Designing a minibinder against CGI121

The target is the EKC/KEOPS complex subunit CGI121 from Apocrita: MLENTSDESFTLQLDEVTEKYLTIYLYKDVQNIEEIHKKLISKELPCCIVKANLVLDPFQLVIAANKAALNEKYKQMVTRSLFTEVIYCLSTSKNISQSLTTFGISDDTTNILVILIHNAEGKEIQEKLVLDSISGERIPISKLSQFTDVNLIKSTYKIDKDESKVSSLLDSIVSRISDKVSK

The starting binder is: MIEKEKERLKKLLKKLDEFSPVFKNWLEYQIDELLENIDEDGDEESLKRVLSELLFVVRYFRDRRRKRRRR

Modelled complex:
């Protein structure tokens, strides 16, 4: 089950074969984005961080993270790290750098989603390291829609008006992520 | 064990009408591709990965439809 009855927890089990869990945090008004970006590049932060305005629903991240975790399990990752693989799977681009530029943070990013992938028992150290590095306001994931840029999402995933009439936006996004061929 | 996976896919084909027309067409295409490649591809791990991903996505769409019926 991808959602529980409480907004306090956003820890979801990925495919059982991966033995992984996904935990997602939403932050607004981040004051130290440049410092965070440097730590991601130097691999000091064991997490994936994406722009909040490109995420319509947490399931967008769940599907991408599950695909990335399956790629890791079966040794078929395109990228060199699980967290970069999540961003690659979110993107329709087969160019890793373009995927990072589109979905990853930039120096003007202020609202972010922080993504941990961890074992059932093993997020405490990872969580502390990552969250202590962020200067911003953590808010409930249920508030994500306040930051979503629907027009940007449609242009990024190439979803036109005709498709929008016969399919929900989330269904279109999930189909794009699922349909991407890893080569 | 490949035959068990083929049977799972064939059962899913019989349930396509449970899904929206857009997802139904996408899902049918993915299942047909998997069924064709199972007999030609000896790489069981790649097939398991793709099947696992497909079934995870299918579960998401089923869960989403059930929530809409309650609300």
């Amino acid at each position: 089950m991808l959602e529980n009855t409480s907004d306090e927890s956003f820890t979801l089990q990925l495919d059982e074969v991966t033995e992984k869990y996904l935990t997602i945090y939403l932050y607004k008004d981040v004051q130290n984005i440049e410092e965070i970006h440097k730590k991601l590049i130097s691999k000091e932060l064991p997490c994936c961080i994406v722009k909040a305005n490109l995420v319509l629903d947490p399931f967008q991240l769940v599907i991408a993270a599950n695909k990335a975790a399956l790629n890791e399990k079966y040794k078929q990752m395109v990228t060199r790290s699980l967290f970069t693989e999540v961003i690659y799977c979110l993107s329709t681009s087969k160019n890793i750098s373009q995927s990072l530029t589109t979905f990853g943070i930039s120096d003007d990013t202020t609202n972010i989603l922080v993504i941990l992938i961890h074992n059932a028992e093993g997020k405490e150290i990872q969580e502390k390291l990552v969250l202590d590095s962020i200067s911003g306001e953590r808010i409930p994931i249920s508030k994500l829609s306040q930051f979503t840029d629907v027009n940007l999402i449609k242009s990024t995933y190439k979803i036109d008006k005709d498709e929008s009439k016969v399919s929900s936006l989330l269904d279109s996004i999930v189909s794009r992520i699922s349909d991407k061929v890893s080569k | 064990m490949i035959e068990k996976e083929k049977e799972r896919l064939k059962k899913l084909l019989k349930k396509l009408d449970e899904f929206s027309p857009v997802f139904k067409n996408w899902l049918e295409y993915q299942i047909d591709e998997l069924l064709e490649n199972i007999d030609e591809d000896g790489d069981e791990e790649s097939l398991k990965r793709v099947l696992s991903e497909l079934l995870f996505v299918v579960r998401y769409f089923r869960d989403r439809r059930r929530k809409r019926r309650r609300r």

All structures and outcomes here are computed, not measured, and may be mistaken.

1. What happens with Q30E, where Gln30 in the binder's second helix hydrogen bonds to the target's Asp179? The prediction is essentially unchanged, and the starting design stays. Glu30 puts a negative charge near Asp179, apparently at little cost.

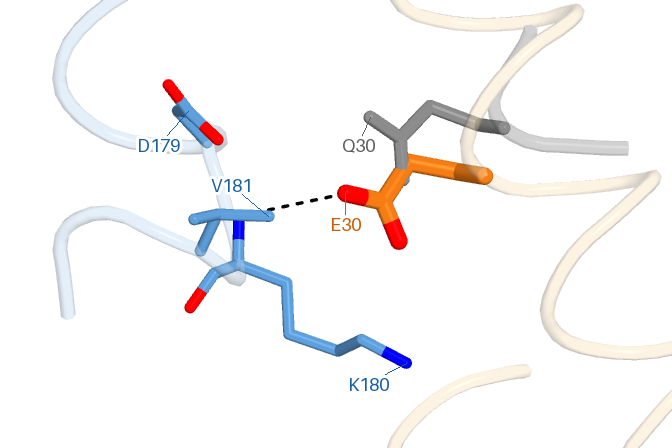
Q30E is shown near the target's Asp179, with the old side chain gray, the new one orange and target residues blue. Here and below, any dashes link polar atoms that lie close in one sampled model; the description keeps to bonds found in a majority of the models.

2. How about W26S+F61W, when Trp26 rests against the target's Ser178 and Phe61, in the third helix, against its Asp171 and Val174? The modelled interaction gets stronger, making this the best design so far. Ser26 touches the target's Ser175, and Trp61 hydrogen bonds to Asp171 through a donor that phenylalanine lacks. The binder also gains hydrogen bonds from Val22's backbone to Ser167 and from Gln30 to Ser178. Neither mutation can be credited alone.

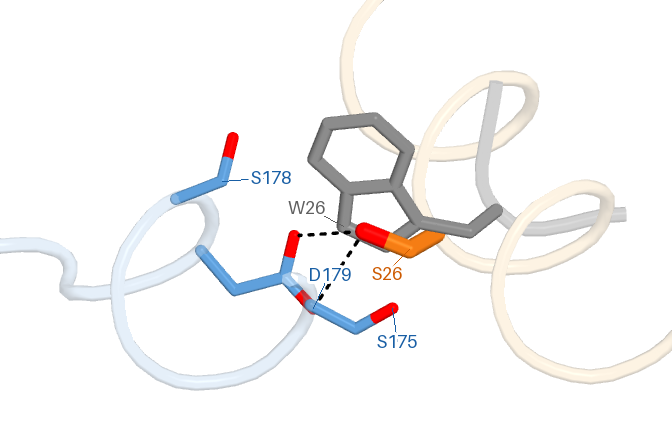
W26S is shown with the target's Ser175, Ser178 and Asp179.

3. What does R65F do, given that the binder's Arg65 has no lasting target contact? It comes out far behind in the prediction. The binder cannot be placed reliably, and the contacts do not explain why.

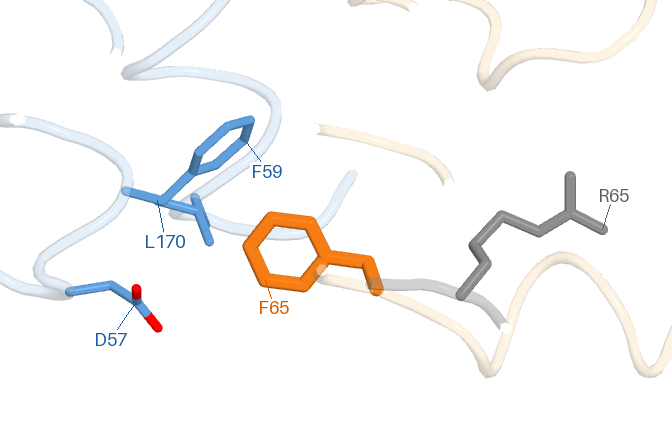
R65F is shown with the target's Asp57, Phe59 and Leu170.

4. And E53N, where the third helix's Glu53 forms a salt bridge with the target's Lys67? It is expected to help, and it is carried forward. Asn53 still touches Lys67 and hydrogen bonds to the backbone of the target's Ser178, while the binder's Ser26 gains a bond to the backbone of Ser175. A shorter, neutral amide may let both helices settle closer.

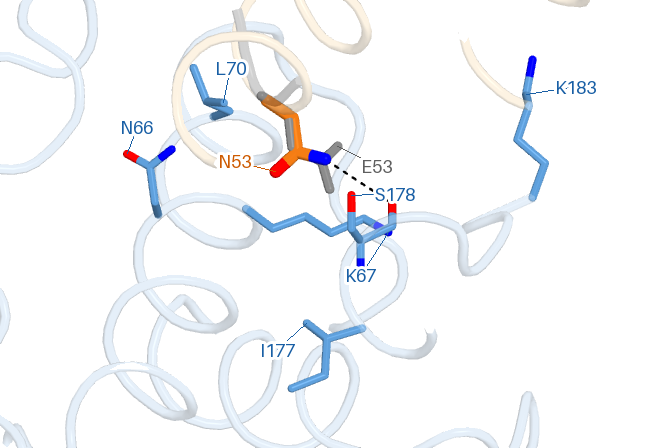
E53N is shown with the target's Lys67, Leu70 and Ser178.

5. What if N53F replaces that asparagine, which links the target's Lys67 and Ser178? The modelled interaction gets much weaker. Phe53 reaches the target's Ile63, Lys67, Leu70 and Ser178, but cannot make the hydrogen bond, and the binder's Val22 and Ser26 lose theirs to Ser167 and Ser175. The ring probably pushes the second helix out of position.

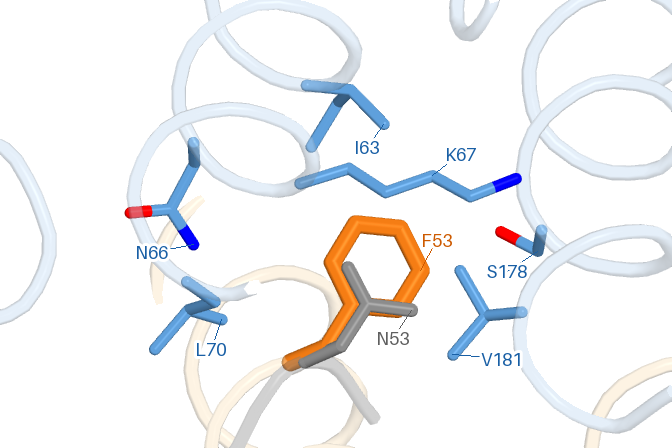
N53F is shown with the target's Ile63, Lys67, Leu70 and Ser178.

6. How does F56E fare, with the binder's Phe56 lying among the target's Leu14, Asp15, Val62, Ile63 and Asn66? It is expected to hurt badly. No dependable complex emerges, probably because a carboxylate is costly to bury in a largely nonpolar pocket beside an aspartate.

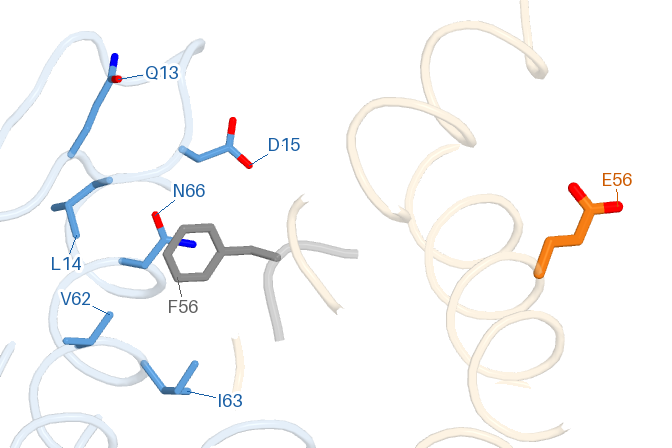
F56E, laid onto the earlier design's pose, is shown with the target's Leu14, Asp15, Val62 and Ile63.

7. What about K48E+R49L, when Lys48 touches the target's Tyr74, and Arg49 lies along its Leu70 and Tyr74 while hydrogen bonding to Asn71 and Gln76? The pair falls far behind in the prediction. Both new residues still touch Tyr74, but Leu49 cannot make arginine's hydrogen bonds, and the binder's Asn53 loses its bond to Ser178. Losing arginine is a plausible cause, though the charge reversal at 48 may contribute.

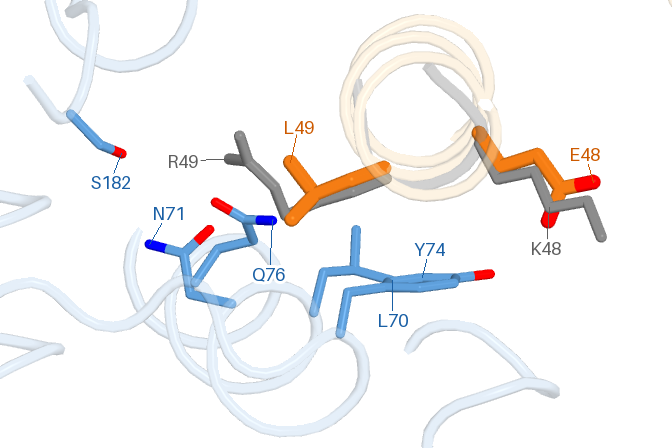
K48E+R49L is shown with the target's Leu70, Asn71, Tyr74 and Gln76.

8. What follows from S46Y+F56R, where Ser46 just grazes the target's Gln76 and Phe56 occupies the pocket by its Val62 and Ile63? The modelled interaction is far weaker. The binder finds no reliable placement. As with F56E, a charge in that pocket is the likely trouble, although Tyr46 may share the blame.

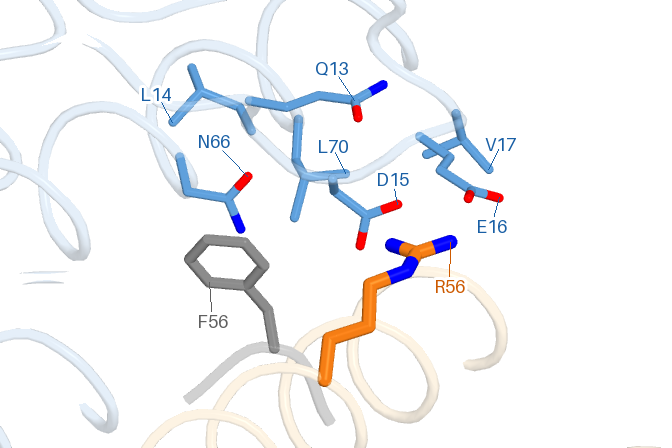
F56R, laid onto the earlier design's pose, is shown with the target's Leu14, Asp15 and Asn66.

9. And S46E, at that same light contact with the target's Gln76? The prediction hardly moves, so the best design so far stands. Glu46 also only brushes Gln76, suggesting that this edge position contributes little.

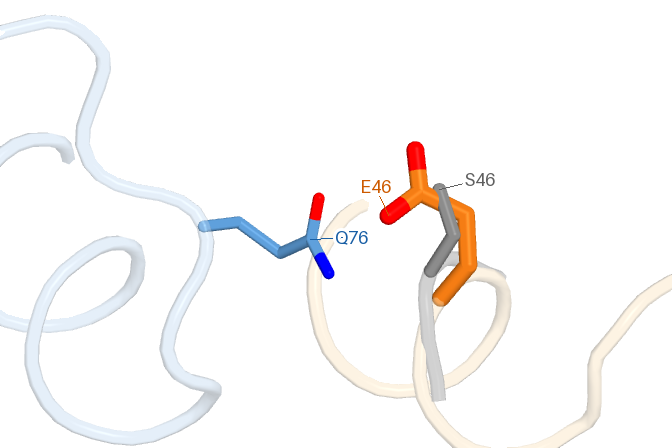
S46E is shown with the target's Gln76.

10. What does E45I do, when the binder's Glu45 leans against the target's Tyr74? It is expected to hurt considerably. Ile45 keeps that contact, but the binder's Val22 loses its bond to Ser167, and Asn53 and Val57 lose hold of Ser178. The local contact does not explain these distant losses.

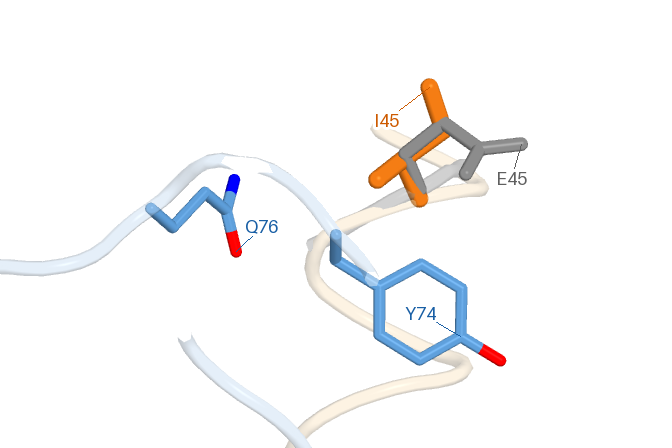
E45I is shown with the target's Tyr74 and Gln76.

11. How about S46H+R64K, with Ser46 skimming the target's Gln76 and Arg64 pairing with its Asp57 while touching Phe59? This variant trails by a wide margin in the prediction. His46 makes no lasting contact, while Lys64 keeps the salt bridge and touches the target's Phe59 and Leu170. The binder's Ser26 and Asn53 lose their bonds to Asp179 and Ser178, and either mutation could be responsible.

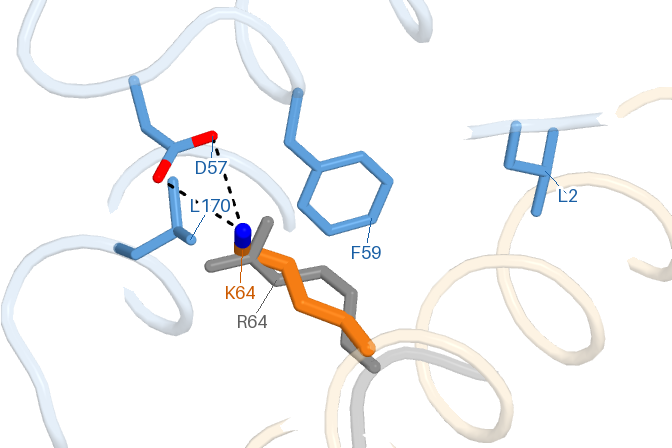
R64K is shown with the target's Asp57, Phe59 and Leu170.

12. What happens with Q30K, now that Gln30 hydrogen bonds to the target's Ser178 and touches its Asp179? The modelled interaction gets much weaker. No trustworthy complex forms. Glutamate was tolerated here in the starting design, so attraction to Asp179 is a poor guide, and glutamine's shape may matter more.

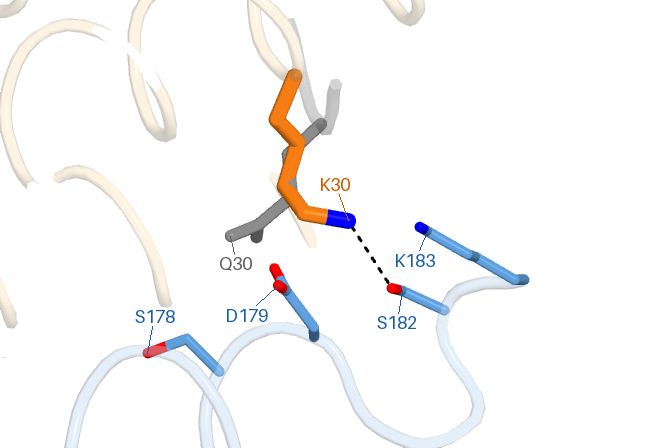
Q30K is shown with the target's Ser178, Asp179 and Lys183.

13. And V57L, where the binder's Val57 sits between the target's Ile63 and Ser178? It comes out behind in the prediction. Leu57 keeps Ile63 but trades Ser178 for Val174, and the binder's Ser26 and Asn53 lose their bonds to the target's backbone. The longer side chain may act as a wedge.

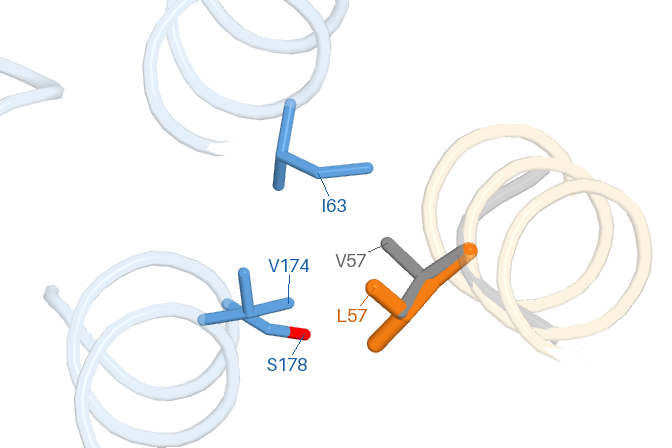
V57L is shown with the target's Ile63, Val174 and Ser178.

14. What comes of S20H+K67R, when the binder's loop residue Ser20 hydrogen bonds to the target's Ser167 and Asp171, and the binder's Lys67 touches the target's Met1? The pair is expected to hurt greatly. His20 bonds to the backbone of the target's Val166 instead, Arg67 has no lasting contact, and the binder's Val22 and Ser26 lose their bonds to Ser167 and Ser175. Histidine may be too bulky here, but its effect is not isolated.

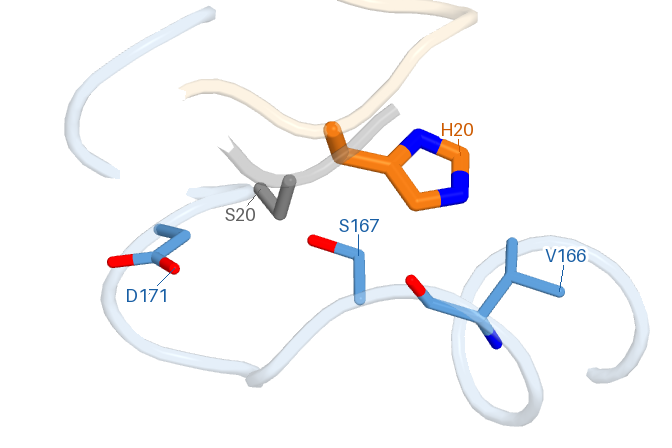
S20H is shown with the target's Val166, Ser167 and Asp171.

15. How does P21R fare, with Pro21, early in the binder's second helix, resting against the target's Val166? The prediction puts it far behind. Arg21 still touches Val166, but the binder's Val22 and Asn53 lose their bonds to Ser167 and Ser178. Proline's rigidity may hold the start of the helix in place.

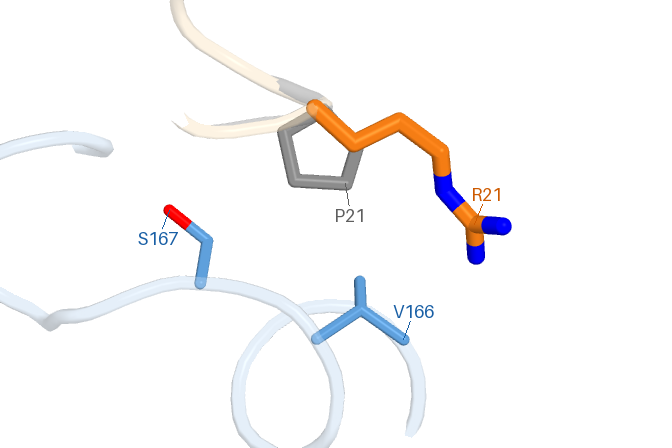
P21R is shown with the target's Val166 and Ser167.

16. What about Y60M, where the third helix's Tyr60 hydrogen bonds to the backbone of the target's Met1 and touches its Leu2, Phe59 and Val62? The modelled interaction gets stronger, and this becomes the best design so far. Met60 keeps only the contact with Phe59. A flexible, nonpolar side chain may fit better there, though the contacts alone do not explain the gain.

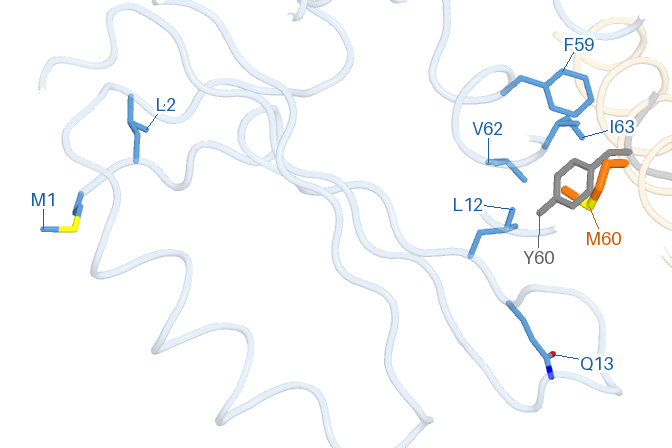
Y60M is shown with the target's Met1, Leu2, Phe59 and Val62.

17. What does F23K+S46A do, when Phe23 covers the target's Val174 and Ser175 and Ser46 grazes its Gln76? It is expected to hurt substantially. Lys23 forms a salt bridge with the target's Asp171, Ala46 has no lasting contact, and the binder's Val22 and Arg49 lose their bonds to Ser167 and Gln76. The salt bridge probably cannot replace the ring's packing, though Ala46 may also matter.

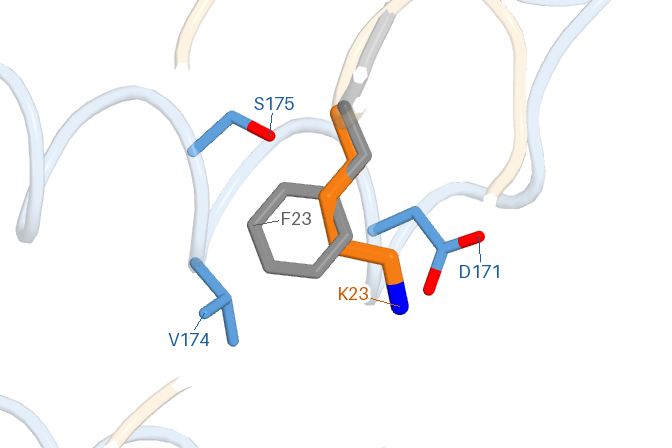
F23K is shown with the target's Asp171, Val174 and Ser175.

18. And F23Y+S26Y, with Phe23 against the target's Val174 and Ser175, and Ser26 hydrogen bonding to its Ser175 backbone and Asp179? The modelled interaction weakens sharply. Tyr23 keeps phenylalanine's contacts, while Tyr26 touches Ser175 and Asp179 without bonding to them. The binder's Ser20, Pro21 and Val22 each lose a contact too. Added bulk may lift the helix away, but the two mutations cannot be separated.

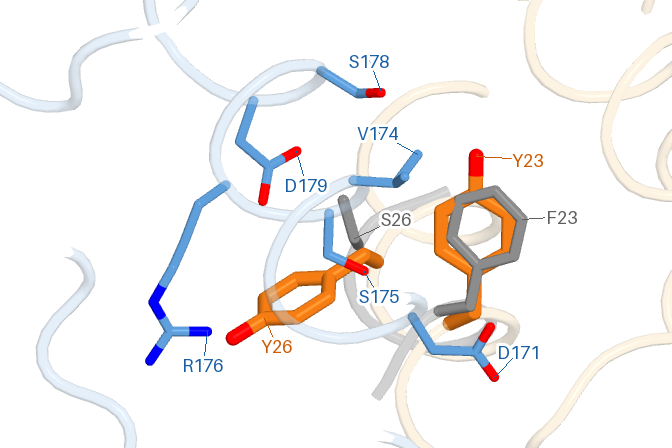
F23Y+S26Y is shown with the target's Val174, Ser175 and Asp179.

The best design overall carries W26S+F61W+E53N+Y60M and comes out far ahead of the start in the prediction, with a confidently modelled interface: MIEKEKERLKKLLKKLDEFSPVFKNSLEYQIDELLENIDEDGDEESLKRVLSNLLFVVRMWRDRRRKRRRR

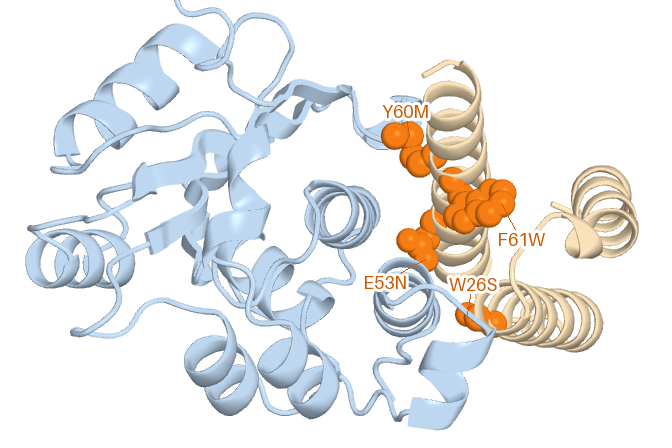
The final complex is shown with the target pale blue, the binder pale orange and the side chains that differ from the start as orange spheres.

What does this target want from a binder? Along the third helix, the predictions favor Phe56 in the pocket by the target's Val62 and Ile63, a compact Val57, a flexible Met60 against Phe59, and a small amide at 53 that reaches the backbone of Ser178. Around this core, the favored design keeps Arg49 bonded to the target's Asn71 and Gln76, Trp61 to Asp171, and Arg64 to Asp57. In and just before the second helix, it has small hydroxyl side chains at 20 and 26, a rigid Pro21, Val22's backbone bonded to the target's Ser167, Phe23 over Val174, and Gln30 bonded to Ser178. Several of these preferences rest only on paired mutations.

The predictions disfavor charge at 56, extra bulk at 53 or 57, lysine at 30, and hydrophobic replacements for the binder's Glu45 or Arg65. Above all, they favor preserving the hydrogen bonds to the target's Ser167, Ser175 and Ser178 over adding contacts or salt bridges.